Biochemist: The target is a glyoxalase/bleomycin resistance/dioxygenase family protein from Herbidospora.

Target sequence: MAHRSRLHAVSIDVPPDVHDRELAFWQGAVGREMPRLSAFPDFHRTTPPGAGISFIMQRLGEGAPGVHVDIHTDDLDAEVARLEGLGAVRETFTDNGWWIMRDPAGLRFCVLEDPPGTFGDDDSTLWE

Starting nanobody, numbered sequentially along its chain: QWQLVESGGGLVQAGGSLRLSCTASGFTVSKYLMGWYRQTAGNEREWVAFIFRKGPTRYADSVKGRFTISRDNAKNTVYLQMNSLKPEDTAVYYCAAEGPFDDFPPHWGQGTPVTVSS

The two are predicted to dock like this:
Amino acid sequence: MAHRSRLHAVSIDVPPDVHDRELAFWQGAVGREMPRLSAFPDFHRTTPPGAGISFIMQRLGEGAPGVHVDIHTDDLDAEVARLEGLGAVRETFTDNGWWIMRDPAGLRFCVLEDPPGTFGDDDSTLWE
Amino acid sequence: QWQLVESGGGLVQAGGSLRLSCTASGFTVSKYLMGWYRQTAGNEREWVAFIFRKGPTRYADSVKGRFTISRDNAKNTVYLQMNSLKPEDTAVYYCAAEGPFDDFPPHWGQGTPVTVSS
Repeated sequence: MAHRSRLHAVSIDVPPDVHDRELAFWQGAVGREMPRLSAFPDFHRTTPPGAGISFIMQRLGEGAPGVHVDIHTDDLDAEVARLEGLGAVRETFTDNGWWIMRDPAGLRFCVLEDPPGTFGDDDSTLWE
Repeated sequence: QWQLVESGGGLVQAGGSLRLSCTASGFTVSKYLMGWYRQTAGNEREWVAFIFRKGPTRYADSVKGRFTISRDNAKNTVYLQMNSLKPEDTAVYYCAAEGPFDDFPPHWGQGTPVTVSS
């Protein structure tokens, strides 16, 4: 059951009342516009030069500001099982088709499945 | 090895309807975020609609209430029902299999042209 995964993105998660100021701050801090994704209107995103990672802002419906990471994989079930073996627990399978999980410290992170063929030796880890 | 083949485009009068189809081979459409985009000459592709892995749908504001995306898992096919067509809907329509964000290259079909005459 070989599969691949990578640490793909960092997301700044903010509730509505601070969202616009936080977006302006982070666009200034990274030096790039972070356009809103028309198909995913709660999200803004950029890929900073040389970073090798996506930088995301997510509008929360409620809650405190936070940060989470996204893991992307070519086999969602296998990657979730692998992470559970390391001590993560599943929390929610979202309508968008990805898992929200908690690490052993209780920190939230997401696991998303991408199409096969978008992973290679130089940008992902092969798990046996 | 992944292929998406669009069909169903053509010439239609304003106010008319068309149903576009997108049949996939090499992968299962229900495992991925599937979408429709459209493009006019000299412009970037414009997002039209998504159908998510769990079934929810989303639409661009310009097509809400007129277009419906759907999926037939037995036929491995995604549809775009386009009603109340307007001349501004004239474009080449593309099916896409996507990741959740723009930074992934979508897997595109070849496109099917739609012309809406006044």

All structures and binding outcomes here are computed predictions, not measurements.

Is P100N, in the binder's CDR3, a gain or a loss for binding?

Structural biologist: Neither, by prediction, so the starting design stays. Pro100 rests against the target's Trp98 and Leu112. Polar asparagine seems a poorer partner for them, but the variant cannot be placed reliably, leaving the tolerance unexplained.

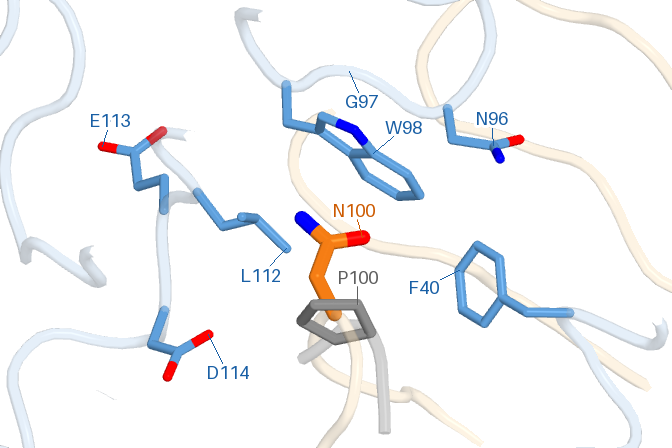
P100N near the target's Trp98 and Leu112, with the old side chain gray, the new one orange and target residues blue. Dashes in these pictures mark polar contacts in a single prediction; some don't hold up in repeat predictions, and the text doesn't count them.

Biochemist: Will Y32K in CDR1 with R58K in CDR2 let the binder engage more strongly?

Structural biologist: No, less strongly in the model, and both are dropped. Tyr32 lies against the target's Pro115 and Pro116, while Arg58 hydrogen-bonds to the target's Ala39 backbone. Lysine lacks both tyrosine's ring and arginine's branched hydrogen-bonding group. Either could matter, but the new contacts are uncertain.

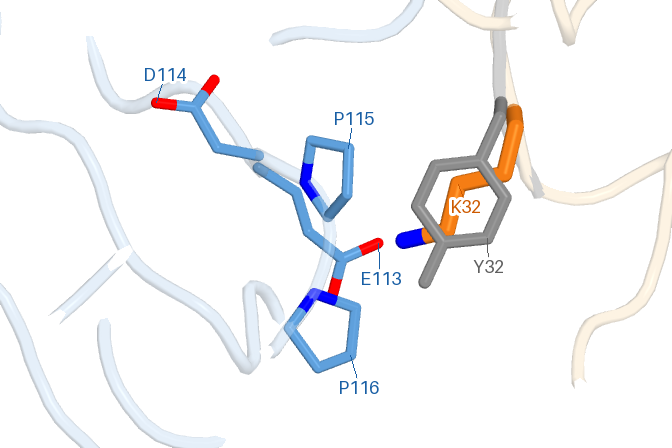
Y32K, overlaid on the earlier pose, near target Pro115 and Pro116.

Biochemist: Do F50V, F52S and K54R, all in CDR2, damage the interface?

Structural biologist: No, predicted binding holds, though none is kept. The two phenylalanines cover target Ala39, Phe40 and Asn96, and Lys54 forms a salt bridge with target Asp95. Arginine preserves that charge, but there is no dependable structure to explain why both rings can go.

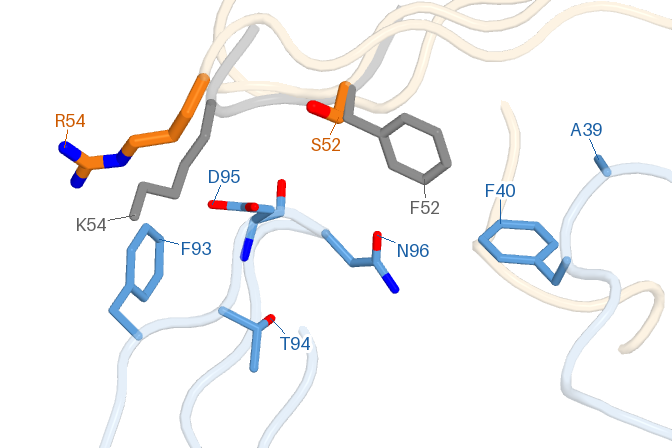
K54R and F52S, overlaid on the earlier pose, near target Phe40 and Asp95.

Biochemist: Would P100L, D103W and F104H in CDR3 change binding?

Structural biologist: Essentially no change is predicted, and they are set aside. Leu100 adds target Phe40 to proline's partners. Trp103 trades aspartate's salt bridge with target Arg45 for packing around target Arg6, His8 and Ile53. His104 meets target Thr118 instead of His8, His72 and Asp114. Gains and losses may cancel.

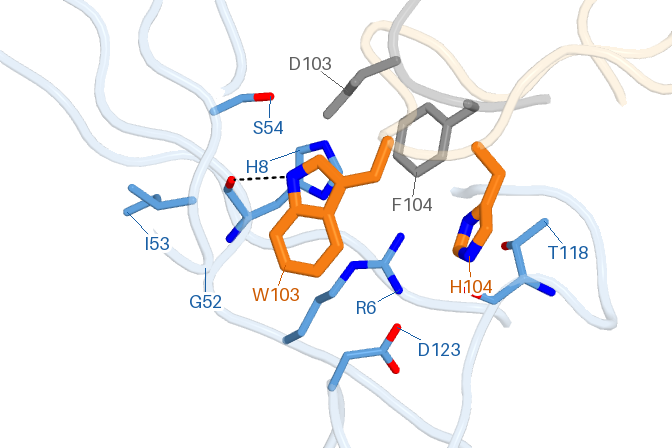
D103W and F104H with target Arg6, His8, Ile53 and Thr118.

Biochemist: What do R58W in CDR2 and F101K in CDR3 do to complex formation?

Structural biologist: It is predicted to be disfavoured, so neither stays. Phe101 sits among the target's Leu37, Phe43, Arg45 and Leu112, mostly greasy surroundings that probably suit a charged lysine poorly. Arg58, which bonds to the target backbone, goes too. With the variant's placement uncertain, I cannot separate the two effects.

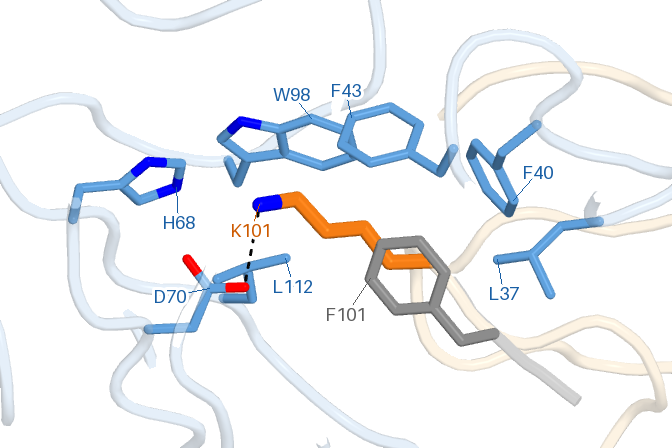
F101K among target Leu37, Phe43, Trp98 and Leu112.

Biochemist: How does predicted affinity change with F52L alone, in CDR2?

Structural biologist: Predicted affinity holds steady, and Phe52 stays. Its ring contacts target Phe40 and Asn96. Leucine might supply similar hydrophobic packing, although the model cannot say where it settles.

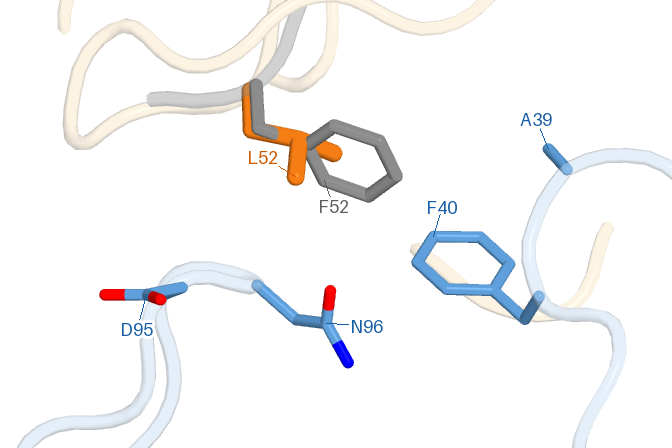
F52L beside target Phe40 and Asn96.

Biochemist: Is P56R in CDR2 with F101L in CDR3 a gain or a loss?

Structural biologist: A predicted gain, making this the best design so far. Leu101 keeps the target's Leu37 and Phe43, adds its Phe40 and Trp98, and makes a backbone hydrogen bond to its Arg45. Arg56 only grazes target Asp95, where proline packed. The contacts suggest leucine fits this hydrophobic patch better, but neither mutation is tested alone.

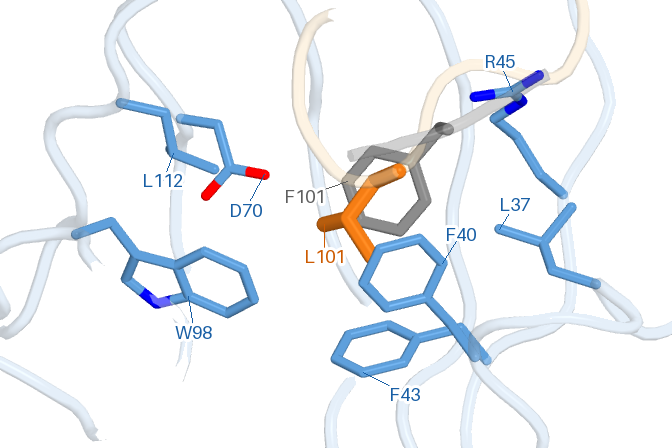
F101L among target Leu37, Phe40, Phe43 and Trp98.

Biochemist: Will adding F50R in CDR2 and H107Y in CDR3 strengthen engagement?

Structural biologist: No, it is expected to weaken, and both are discarded. Phe50 covers target Ala39 and Phe40, while His107 now touches target Pro115 and hydrogen-bonds to the Pro116 backbone. A charge on that nonpolar surface or a disrupted bond could be responsible, though no trustworthy pose emerges.

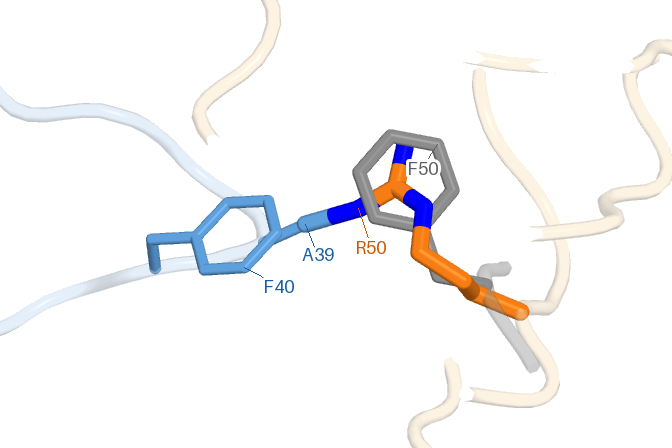
F50R beside target Ala39 and Phe40.

Biochemist: Do F52L in CDR2 and P100S in CDR3 harm the interface?

Structural biologist: Yes, predicted binding suffers, so neither is kept. Phe52 contacts target Phe40 and Asn96, and Pro100 contacts target Trp98 and Leu112. Their replacements' contacts are unresolved. F52L and P100N are each tolerated in the starting design, so the cause could be serine, the pairing or the changed background.

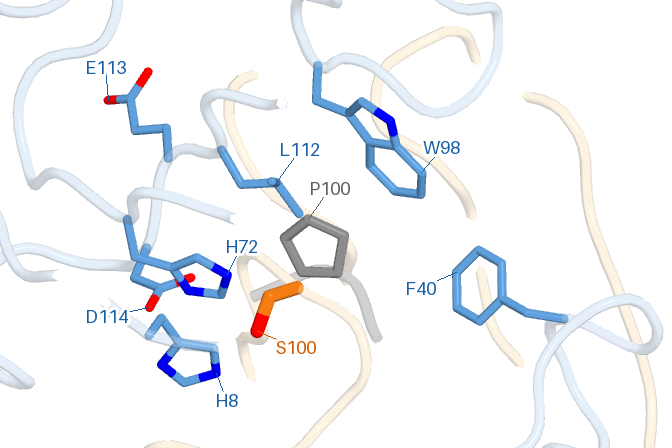
P100S near target Trp98 and Leu112.

Biochemist: Would R53V in CDR2 bind any differently from the best design so far?

Structural biologist: Yes, far more strongly by prediction, and it carries forward. Arg53's salt bridge with target Glu113 gives way to valine packing against target Asn96 and Gly97. The binder's Tyr32 now hydrogen-bonds to that glutamate, and Arg58 to the target's Ser38 backbone. A compact side chain apparently lets the binder settle better, outweighing the lost charge pair.

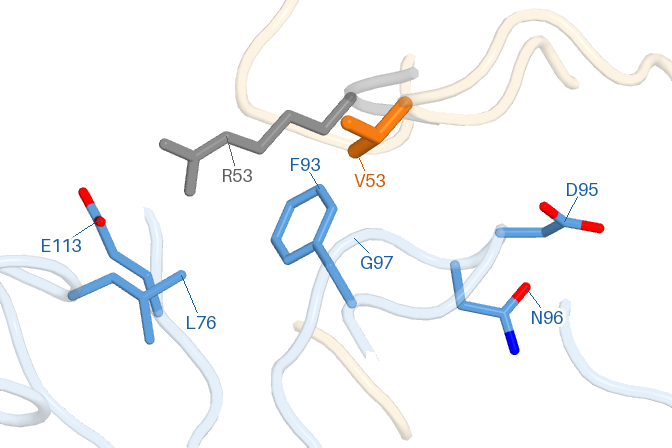
R53V near target Asn96, Gly97 and Glu113.

Biochemist: How do L33V in CDR1, plus E98L and P100A in CDR3, affect complex formation?

Structural biologist: It is predicted to be favoured, and all three are adopted. Val33 retains leucine's contact with target Phe40. Leu98 removes a charge and brushes target Ala39 and Phe40. Ala100 keeps target Trp98 and Leu112 and adds a backbone hydrogen bond to target Asp114, plausibly through the amide hydrogen that proline lacks. The credit belongs to the set.

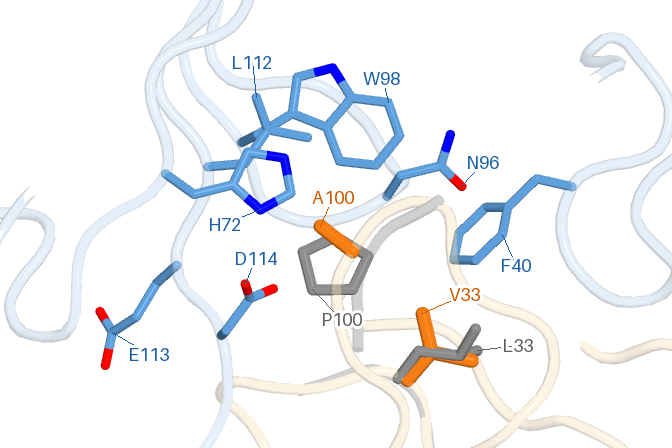
P100A and L33V with target Phe40, Trp98, Leu112 and Asp114.

Biochemist: What happens to predicted affinity with R58I in CDR2, plus G99A and D102T in CDR3?

Structural biologist: Predicted affinity falls sharply, and the set is dropped. Ile58 loses arginine's hydrogen bond to the target's Ser38 backbone and its packing against target Pro41. Thr102 loses aspartate's salt bridge with target Arg45. Ala99 meets target Pro115 more fully than glycine does, apparently too little to compensate.

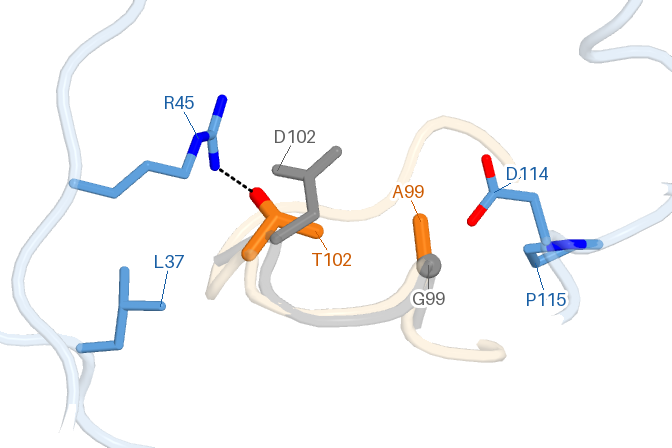
D102T and G99A near target Arg45 and Pro115.

Biochemist: Are R56P in CDR2, plus A100P and L101F in CDR3, a gain or a loss?

Structural biologist: A large predicted loss, so these reversions are rejected. Pro56 loses the salt bridge that Arg56 now makes with target Asp95. Pro100 and Phe101 still find hydrophobic partners, but the backbone hydrogen bonds to target Asp114 and Arg45 disappear. Packing alone seems unable to replace these polar links.

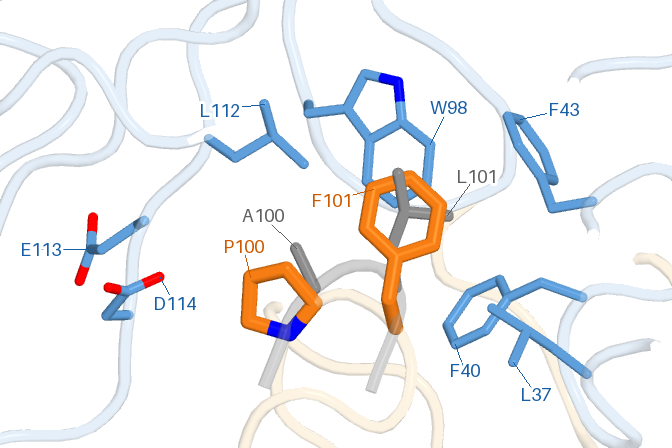
L101F and A100P among target Leu37, Trp98, Leu112 and Asp114.

Biochemist: Will R58I by itself let the binder engage more strongly?

Structural biologist: No, far less strongly in the model, so Arg58 stays. Isoleucine touches target Ala39, but replaces neither the bond to target Ser38 nor the contact with target Pro41. This loop seems to need arginine's reach and hydrogen-bond donors, which fits every earlier loss involving this position.

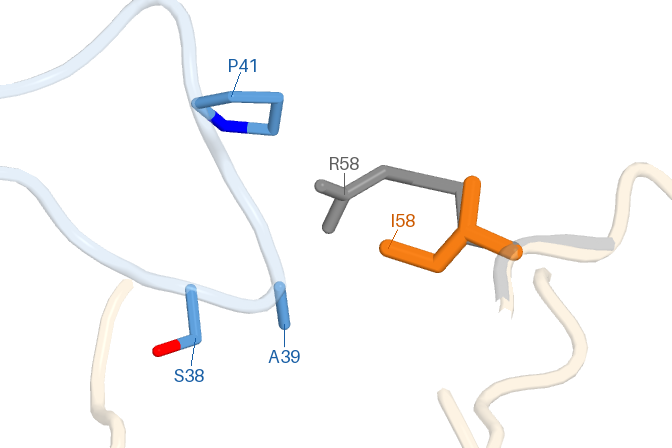
R58I beside target Ser38, Ala39 and Pro41.

Biochemist: Does G99H in CDR3 damage the interface?

Structural biologist: No, binding is expected to hold, and glycine stays. Histidine leans on target Pro115, which glycine only skims. Elsewhere, binder Val53 gains a backbone bond with target Asp95, while binder Lys31 loses a salt bridge with target Glu113, perhaps an even trade.

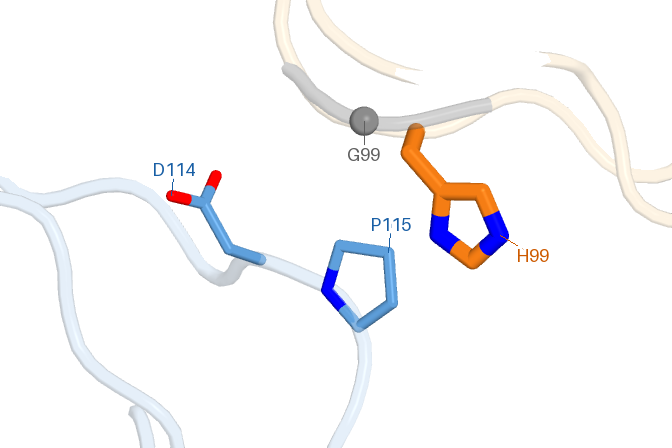
G99H beside target Asp114 and Pro115.

Biochemist: Would F52Y in CDR2 with D103F in CDR3 bind any differently?

Structural biologist: Yes, more strongly by prediction, and both carry forward. Tyr52 exchanges target Phe40 for Asp95 and hydrogen-bonds to the target's Ala39 backbone, presumably through its hydroxyl. Phe103 gives up aspartate's bonds to target Ser38 and Ala39 without finding a lasting partner. The contacts point toward tyrosine, but its effect is not isolated.

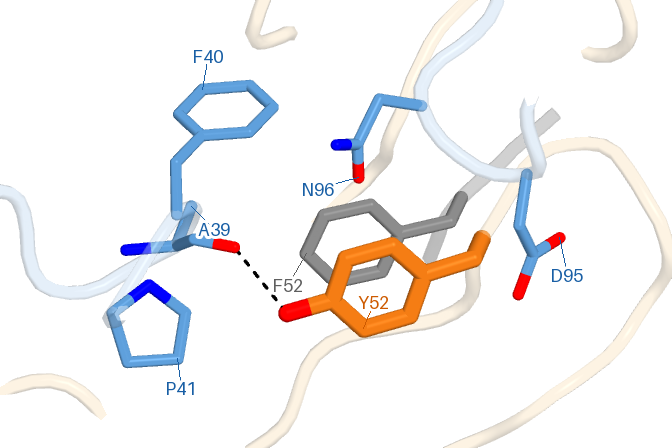
F52Y near target Ala39, Phe40 and Asp95.

Biochemist: What do Y52L and R56I in CDR2, plus D102E in CDR3, do to complex formation?

Structural biologist: It is predicted to be disfavoured, so none stays. Leu52 and Ile56 both touch target Asp95, but lose tyrosine's hydrogen bond and arginine's salt bridge. The longer Glu102 bonds to the target's Ser38 and Ala39 backbone, giving up the salt bridge with target Arg45. The new bonds apparently fall short of the old.

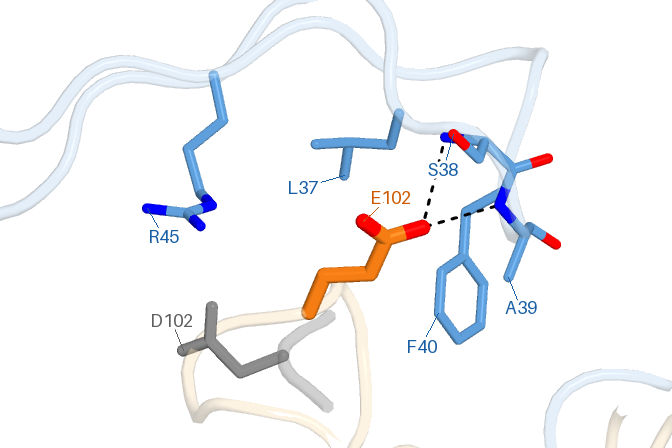
D102E near target Ser38, Ala39 and Arg45.

Biochemist: How does predicted affinity change with Y32P in CDR1, Y52F in CDR2 and L98M in CDR3?

Structural biologist: Predicted affinity falls steeply, and all are discarded. Pro32 loses the hydrogen bond to target Glu113, and Phe52 the one to target Ala39. Met98 only grazes target Ala39, whereas leucine now packs against it and target Phe40. Any of these losses could contribute.

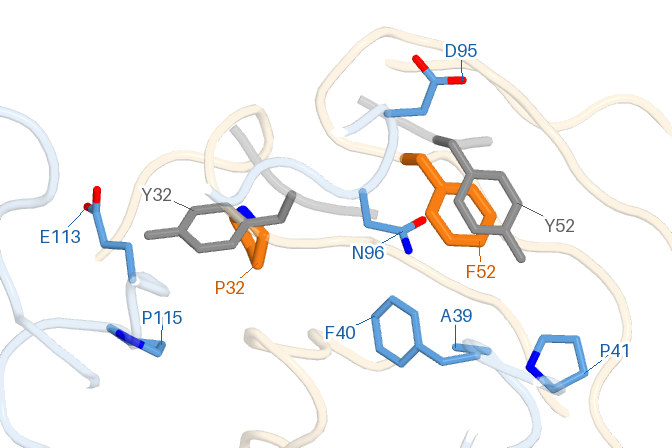
Y52F and Y32P near target Ala39, Phe40 and Glu113.

Biochemist: Which design is best overall?

Structural biologist: The one carrying L33V, F52Y, R53V, P56R, E98L, P100A, F101L and D103F. It is predicted to bind far better than the start, with a confidently modelled interface.

Final sequence: QWQLVESGGGLVQAGGSLRLSCTASGFTVSKYVMGWYRQTAGNEREWVAFIYVKGRTRYADSVKGRFTISRDNAKNTVYLQMNSLKPEDTAVYYCAALGALDFFPPHWGQGTPVTVSS

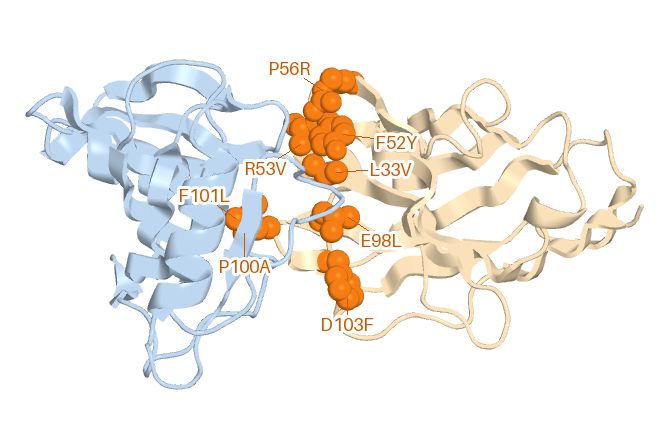
The final complex, with the target pale blue, the binder pale orange and the changed side chains as orange spheres.

Biochemist: What does this target want from a binder?

Structural biologist: The predictions favour a hydrophobic centre ringed by polar links. The clearest evidence, from single mutations, supports a compact valine at binder position 53 and an arginine at 58 that reaches the target's Ser38 backbone.

Grouped mutations suggest the rest. Modest nonpolar side chains at binder positions 33, 98, 100 and 101 cover the target's Leu37, Phe40, Trp98 and Leu112. Binder Tyr32 and Tyr52 hydrogen-bond to target Glu113 and Ala39, while binder Arg56 and Asp102 pair with target Asp95 and Arg45.

The predictions argue against replacing Arg58 and, less certainly, against putting positive charges at binder positions 50 or 101, or trading those polar links for packing alone.